The target is a recombinase domain-containing protein from Hyphomicrobiales.

Target sequence: MAWASIDGMSAGNKASRDLDRALLAVFLEAAGALIDQLVGAGITDPADIARRLNRRGFPCFGRPRWNAVAVSTVLRRRERLREAA

Starting minibinder: SRRRWRRAFRELRRIVRDLAADHPLIREAFLNALDRLERDHPAAAARMTPRLARRFVAAVRRMVEAFLRAA

The predicted pose of the binder on its target:
């Protein structure tokens, strides 16, 4: 069973929030790597990427389906994590 | 604690190598993610308890399994 959405992680416990952030970071890097593979193969439109991820059944962190916004969000948030590091 | 954090990541790398032995793309994506994450979350490392470590390892394992099912 998938756990809570990327927006719906625990709010009241600092240690739990740190864990939720770490889990999201793992997802962003792993999903980002898969998206990068599609881009390298010439599939660059976020909506097309989302359709391919959905067709294969790849999970979207806490959401039922990928869409163009989710693809773009993963790439943008991964980049921000890498710059903040 | 940071020692507990390091142990969790050693276990997770073992899990990823075992589960994704035959899926190079997924294996390397998760190993690279784990390497980056271990460095980049000092607050999580400091606050890791035994219970949180077990939950974290279980959650990441479930994520790996979900990606493998889709592959």
């Amino acid at each position: 069973m998938a756990w809570a959405s990327i927006d719906g992680m625990s709010a009241g416990n600092k240690a739990s929030r740190d864990l939720d952030r770490a889990l999201l970071a793992v997802f962003l890097e792993a999903a980002g790597a898969l998206i990068d593979q599609l881009v390298g193969a010439g599939i660059t439109d976020p909506a097309d990427i989302a359709r391919r991820l959905n067709r294969r059944g790849f999970p979207c962190f806490g959401r039922p389906r990928w869409n163009a916004v989710a693809v773009s969000t993963v790439l943008r948030r991964r980049e921000r994590l890498r710059e903040a590091a | 604690s940071r020692r507990r954090w390091r142990r969790a990541f050693r276990e997770l790398r073992r899990i990823v190598r075992d589960l994704a032995a035959d899926h190079p793309l997924i294996r390397e994506a998760f190993l690279n993610a784990l390497d980056r994450l271990e460095r980049d979350h000092p607050a999580a490392a400091a606050r890791m308890t035994p219970r949180l470590a077990r939950r974290f390892v279980a959650a990441v394992r479930r994520m790996v399994e979900a990606f493998l099912r889709a592959a």

Nothing here was measured in the lab; the structures and the effects on binding are all computational predictions.

The first mutant carried A70→D in binder helix 4, where the alanine had rested against the target's loop residues G57 and F58. Next to the starting design, which served as the reference, it was predicted to bind far worse, and it was dropped. The aspartate kept G57 but lost F58, and binder L25 and M63 lost target L34 and V26, respectively. A carboxylate was probably costly to strip of water beside an aromatic ring.

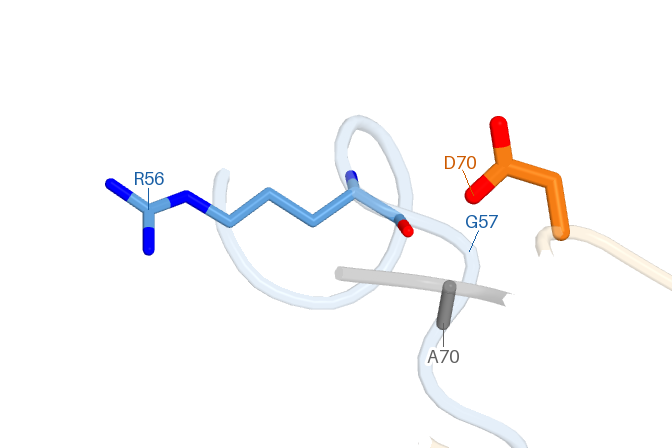
A70→D beside target R56 and G57, with the old binder laid onto the new pose (old side chain gray, new one orange, target residues blue). Only one of the repeated predictions is pictured each time, with dashes for its possible hydrogen bonds; only those that persist from model to model count as bonds in the text.

R47→G removed a helix 3 arginine that had formed a salt bridge with target D18 while lying against the like-charged target K14. The change is worth a look because it hardly moved predicted binding, so the reference stayed. The glycine only grazed target A15, while binder A44 reached target D18 and binder L52 reached target L19. Losing an attraction and a repulsion together may have roughly canceled out.

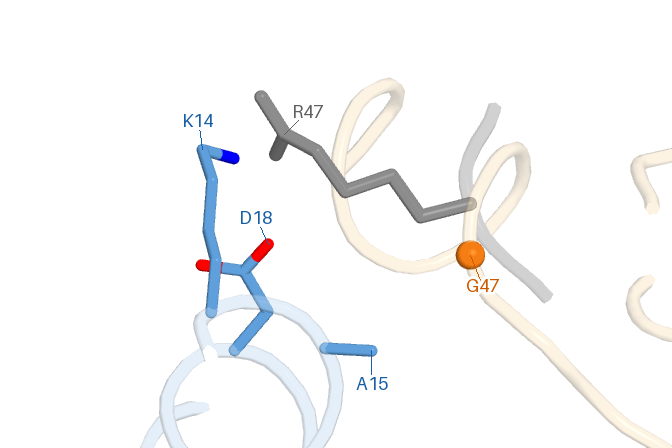
R47→G with target K14, A15 and D18.

The next mutant paired R47→G with M48→L, at a binder loop methionine that had no steady contact with the target. When the pair was modeled, the complex was greatly stabilized, and this became the reference. L48 settled against target L19, as did binder L52, while binder R55 left it. Since R47→G alone had been neutral and had already brought L52 in, the gain pointed to the leucine, at least with glycine next door. It likely helped bury the hydrophobic side chain of target L19.

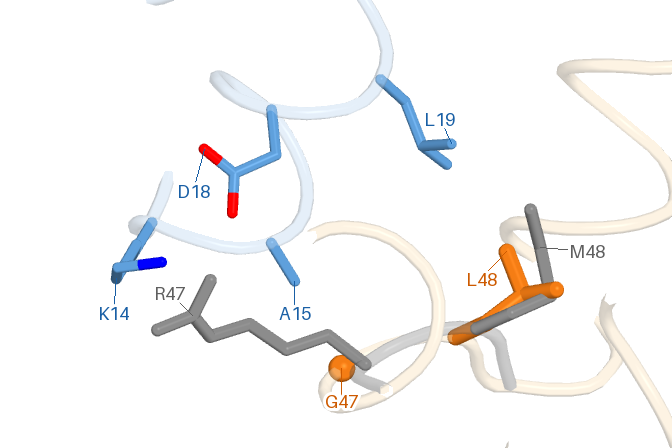
R47→G and M48→L with target K14, A15, D18 and L19.

L52→S replaced a helix 4 leucine that sat against target A15 and L19. For this mutant, the predicted strength of binding shrank sharply, and the leucine was kept. The serine scarcely reached L19, and new contacts elsewhere, such as binder H41 with target A22, did not compensate. A short polar side chain presumably left this hydrophobic spot poorly covered.

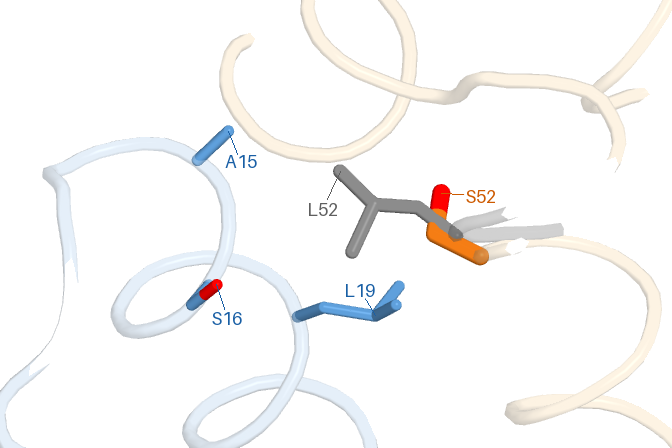
L52→S with target A15, S16 and L19.

Further along helix 4, M63→W changed a methionine nestled among target L23, V26 and F27. By the prediction, this mutant probably bound much less strongly, so it was set aside. The tryptophan still met target L23 and F27, and traded target V26 for F61. The site thus stayed hydrophobic, which suggests a problem of shape: a flexible methionine can follow a surface that a broad, rigid indole cannot.

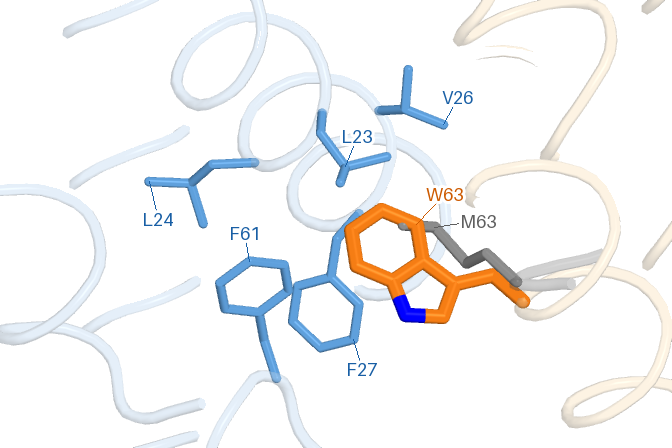
M63→W with target L23, L24, V26, F27 and F61.

A71→E altered the binder's C-terminal residue, which had only brushed target R56 and F58. The bottom line was much poorer predicted binding, with no change of reference. The glutamate lay against target F58 and formed no salt bridge with target R56. As with the aspartate at binder position 70, an unpaired negative charge next to that ring may have been the trouble.

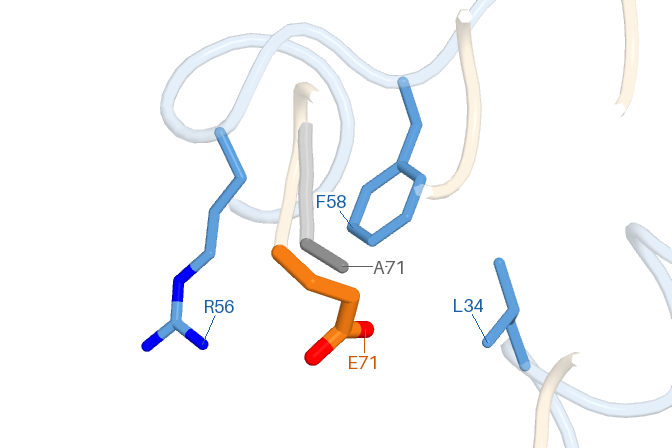
A71→E with target L34, R56 and F58.

In helix 2, L37→V shortened a leucine whose only steady partner in the reference was target A22. Compared with that reference, the mutant was predicted to bind better, and it took over. Although smaller, the valine touched target A22, A25 and V26. Nearby, binder H41, A43 and A44 gained target A22, D18 and L19, respectively, and binder R36 moved away from the like-charged target R82. The compact side chain seems to have let this whole stretch sit closer to the target helix.

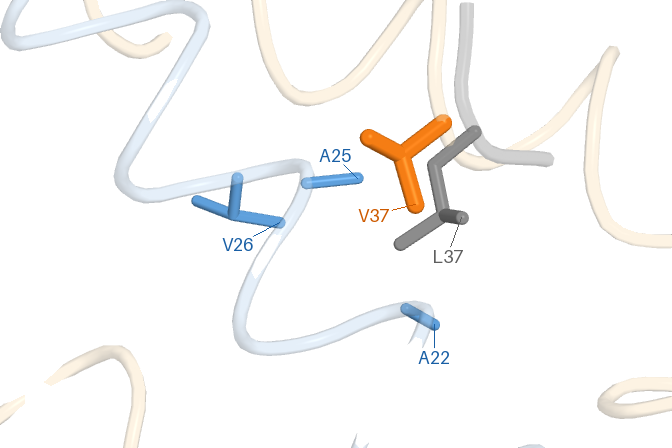
L37→V with target A22, A25 and V26.

A43→E put an acid in helix 3, where the alanine had been touching target D18. This one is worth noting because computed binding stayed about level, and it was not carried forward. The glutamate remained against D18 despite their matching charges. Perhaps its tip could turn toward water and soften the repulsion, though the contacts alone did not explain the tolerance.

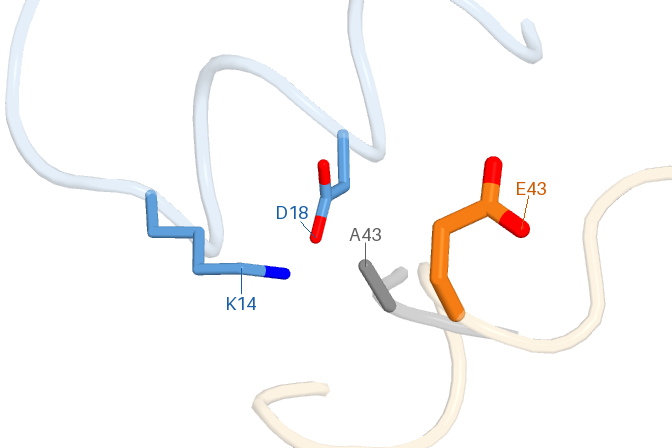
A43→E with target K14 and D18.

R55→V took out a helix 4 arginine that, in the current reference, made a hydrogen bond to target S16 and a salt bridge with target D20. When it was modeled, the complex was essentially unaffected, and the arginine stayed. The valine had no lasting contact with the target. Those polar links were apparently worth little overall, as is common when water competes for the same groups.

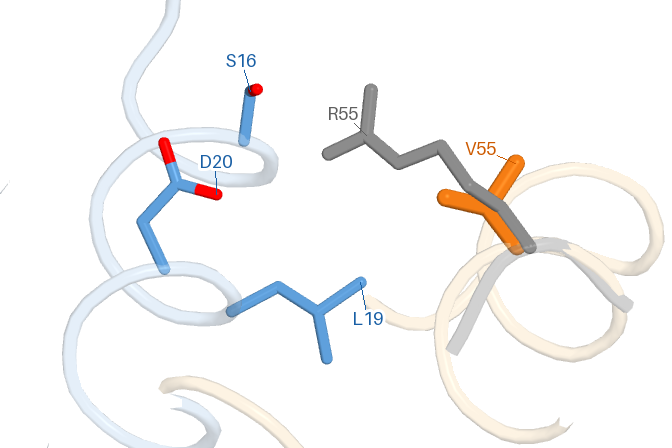
R55→V with target S16, L19 and D20.

L52→D returned to the binder leucine that covered target A15 and L19. Predicted binding strength fell, and the mutant was discarded. The aspartate still touched L19 but no longer A15, and binder R55 lost its links to target S16 and D20. Since R55→V had shed those links at little cost, the likelier cause was a short, charged side chain pressed against a hydrophobic one.

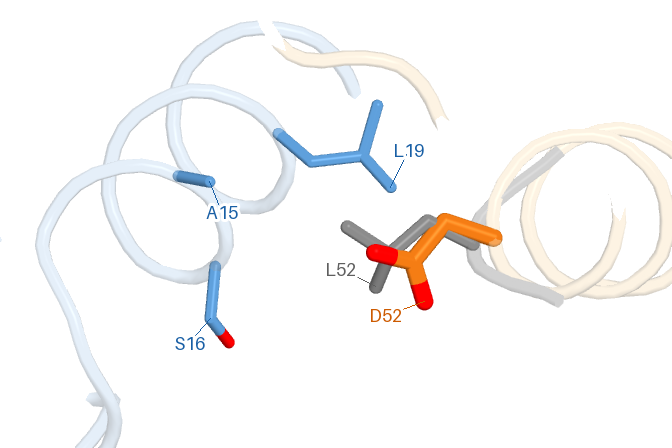
L52→D with target A15, S16 and L19.

R36→Y and A66→M came together. In helix 2, binder R36 had a salt bridge with target E29, and in helix 4, binder A66 rested on target P59. The double mutant was expected to bind less strongly, and neither change was kept. The tyrosine touched target E29 and L81 without the charge pairing, while the methionine stayed on P59. The lost salt bridge, crowding at the proline, or both could have been responsible.

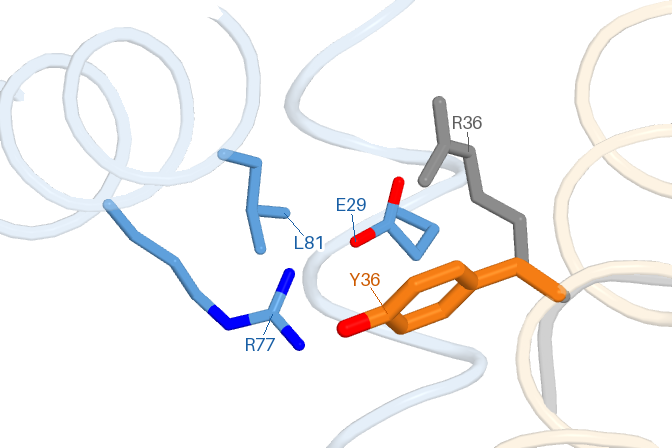
R36→Y with target E29, R77 and L81.

A66→V then changed that same alanine facing target P59, this time alone. It came down to poorer predicted binding, so the reference held. The valine kept the proline contact, but binder F67 lost its own contact with P59, and binder A70 lost target G57. Extra bulk here may have nudged the end of helix 4 off the target loop, which would also fit the mutant containing methionine.

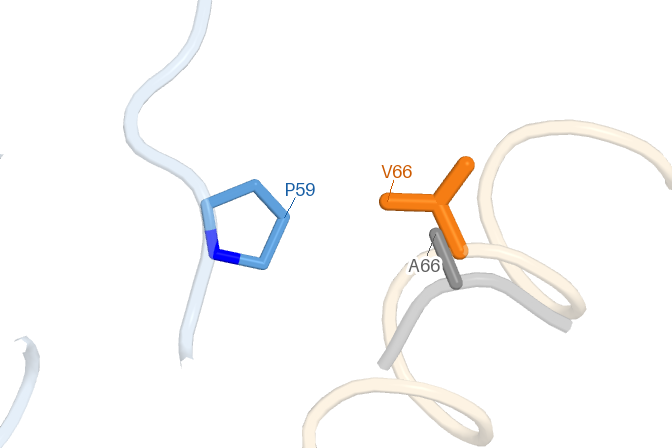
A66→V with target P59.

Next door, F67→I replaced a ring surrounded by target F27, A30, A31, L34, F58 and P59. Set beside the reference, this mutant bound far worse in the prediction and was rejected. The isoleucine held on to only F58 and P59, and binder L25 and A33 lost target L34 and V26, respectively. Being hydrophobic was evidently not enough. The phenylalanine's length and flat face likely let it fill the space between the target's helix and loop.

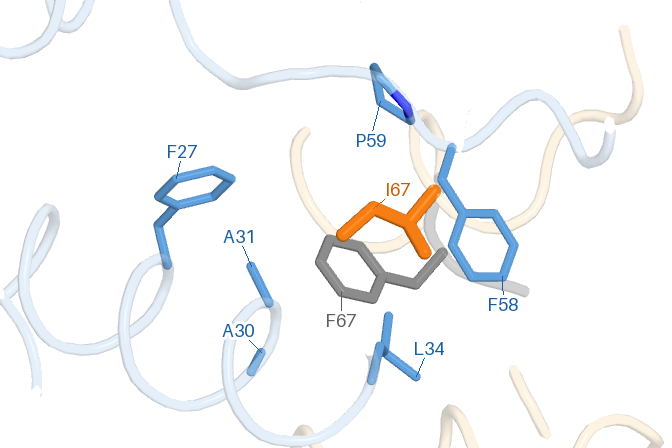
F67→I with target F27, A30, A31, L34, F58 and P59.

R55→W put a large aromatic in place of the binder arginine that reached target S16 and D20. It deserves a look because it badly impaired predicted binding, leaving the reference as it was. The tryptophan lay on target L19 and L23, and binder W5 also picked up L19. Valine had shown that the arginine was dispensable, so the indole itself was the suspect. It may have intruded on a patch that was already well covered, although the added contacts did not reveal a cause.

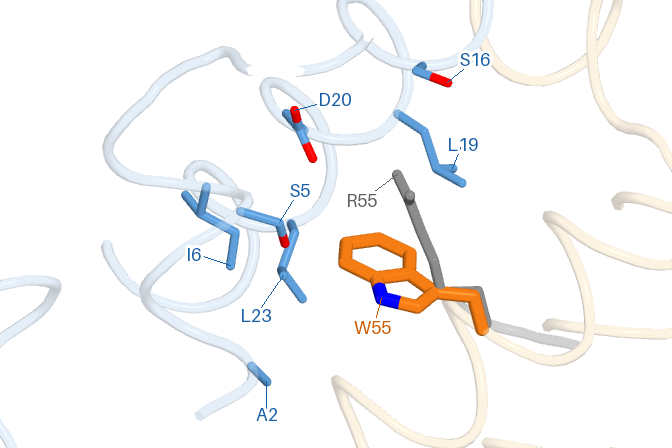
R55→W with nearby target residues, including S16, L19, D20 and L23.

Back in helix 2, A29→I enlarged an alanine that had only skimmed target A30 and A33. In the model the complex was stabilized, and this mutant became the reference. The isoleucine made steady contact with target A30, A33 and L34, while binder L25 gave up L34 and binder A33 and A43 lost target V26 and D18, respectively. The larger hydrophobic side chain probably filled a gap over the target's small alanines, outweighing those losses.

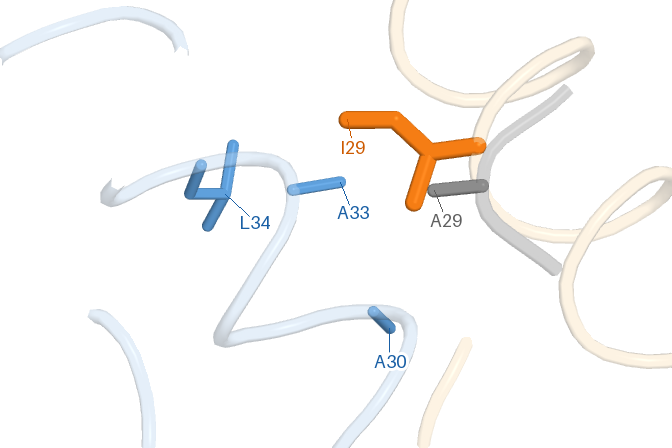
A29→I with target A30, A33 and L34.

R55→K and R62→Y were combined in helix 4, where R55 still bonded to target S16 and D20 and R62 had no consistent target partner. Predicted binding strength persisted at about the same level, and the pair was not adopted. Neither new side chain engaged the target steadily. This agreed with the valine result at binder position 55 and suggested that position 62 lay outside the working interface.

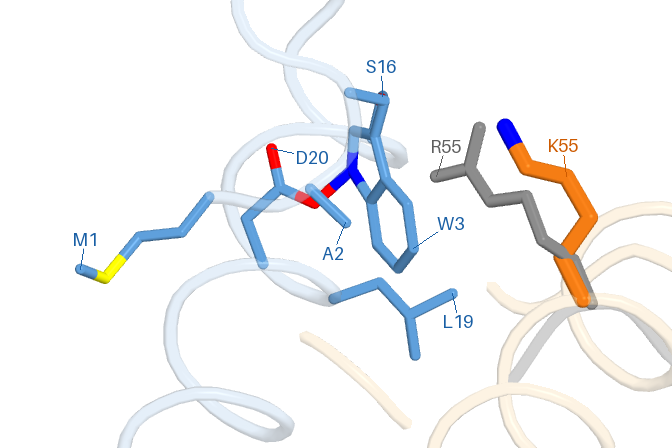
R55→K with nearby target residues, including S16, L19 and D20.

Another double mutant joined R36→Y, at the binder arginine paired with target E29, to A70→W, at the alanine against target G57 and F58. Going by the model, it probably bound far less strongly, and it was dropped. The tyrosine touched E29 with no salt bridge. The tryptophan reached target L34, L53, R56 and F58, with hydrogen bonds to the backbone of L53 and from its own backbone to R56, but binder F67 lost target P59. Bulk may again have unsettled F67, though neither change was tested alone, so the blame could not be assigned.

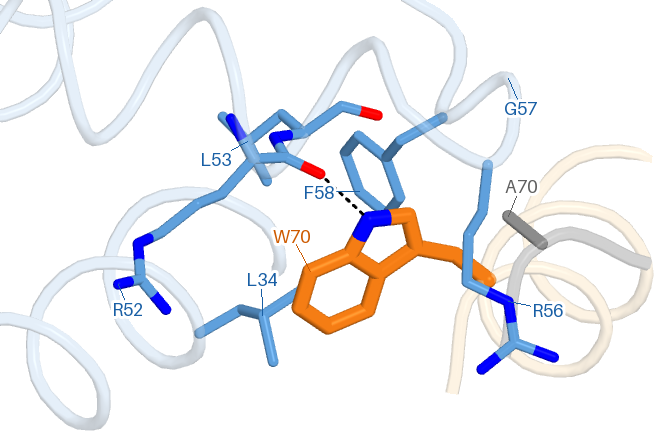
A70→W with target L34, R52, L53, R56, G57 and F58.

L52→R placed a positive charge where the binder leucine now touched just target L19. The upshot was that predicted binding was about unaffected, and the leucine remained. The arginine also lay against L19. Unlike serine or aspartate, it has a long aliphatic stem, which could plausibly stand in for leucine while holding the charge out in water.

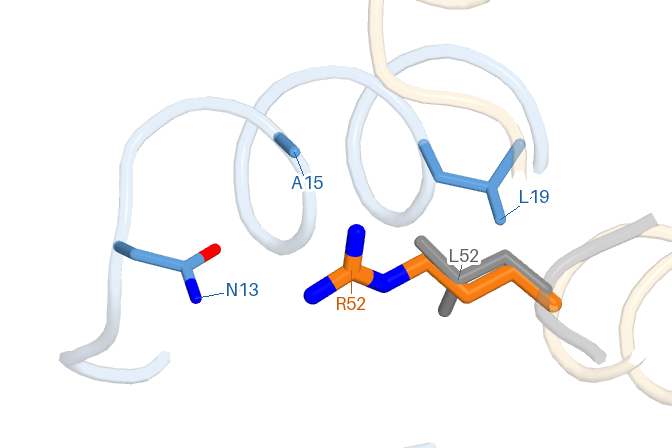
L52→R with target N13, A15 and L19.

A44→Y and L48→W enlarged a helix 3 alanine touching target D18 and L19, and the binder loop leucine on target L19. Relative to the reference, the mutant was predicted to bind about equally well, and it was not taken forward. The tyrosine spread over target D18, R21 and A22, whereas the tryptophan hardly met L19, and binder V37 and H41 both lost target A22. Gains from one change may have offset losses from the other, but the two were not separated.

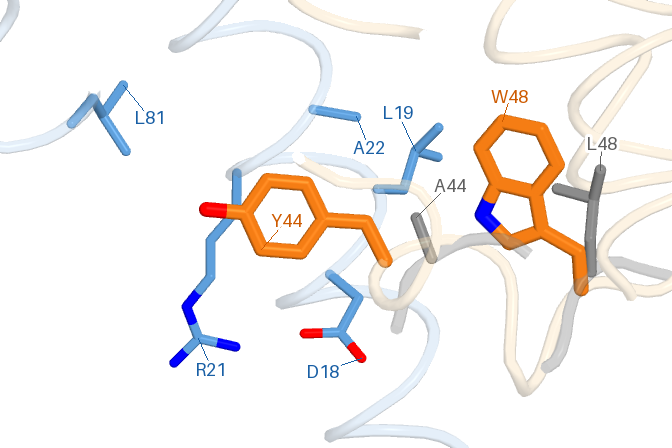
A44→Y and L48→W with target D18, L19, R21, A22 and L81.

The best design overall carried A29→I, L37→V, R47→G and M48→L. It was predicted to bind far better than the starting design, and its interface was modeled with confidence.

Final sequence: SRRRWRRAFRELRRIVRDLAADHPLIREIFLNALDRVERDHPAAAAGLTPRLARRFVAAVRRMVEAFLRAA

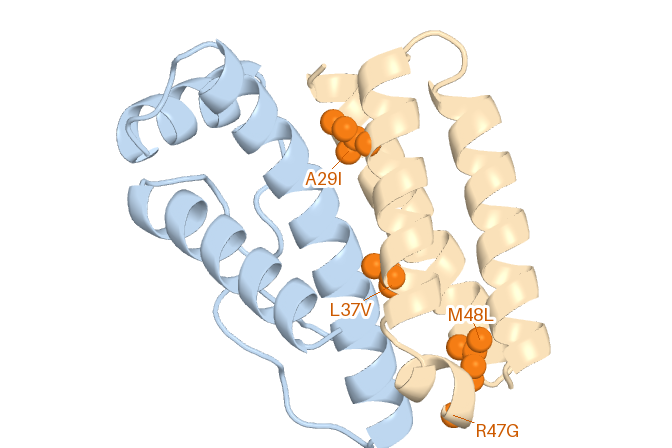
The whole final complex, with the target pale blue, the binder pale orange and the side chains that differ from the start as orange spheres.

What the predictions favored was a closely fitted hydrophobic face along the target helix from L19 to L34 and the target loop from G57 to F61. On binder helix 4, that meant phenylalanine at 67 and flexible methionine at 63, with small alanines at 66 and 70. On helix 2, it meant isoleucine at 29 and compact valine at 37, so one site preferred more bulk and the other less. Binder F30, F56 and A59 belonged to the same face but were never varied. Around target L19, the models favored leucine at binder position 48, beside G47, and a side chain with enough aliphatic length at 52, either leucine or arginine.

The salt bridges from binder positions 47 and 55 appeared dispensable. The one from binder R36 to target E29 looked safer to keep, since both mutants lacking it fared worse, although each had a second change. The things to avoid, by these predictions, were acids at binder positions 70 and 71 next to target F58, short polar residues at 52, added bulk at 66, a shorter branched residue at 67, and tryptophan at 55 or 63.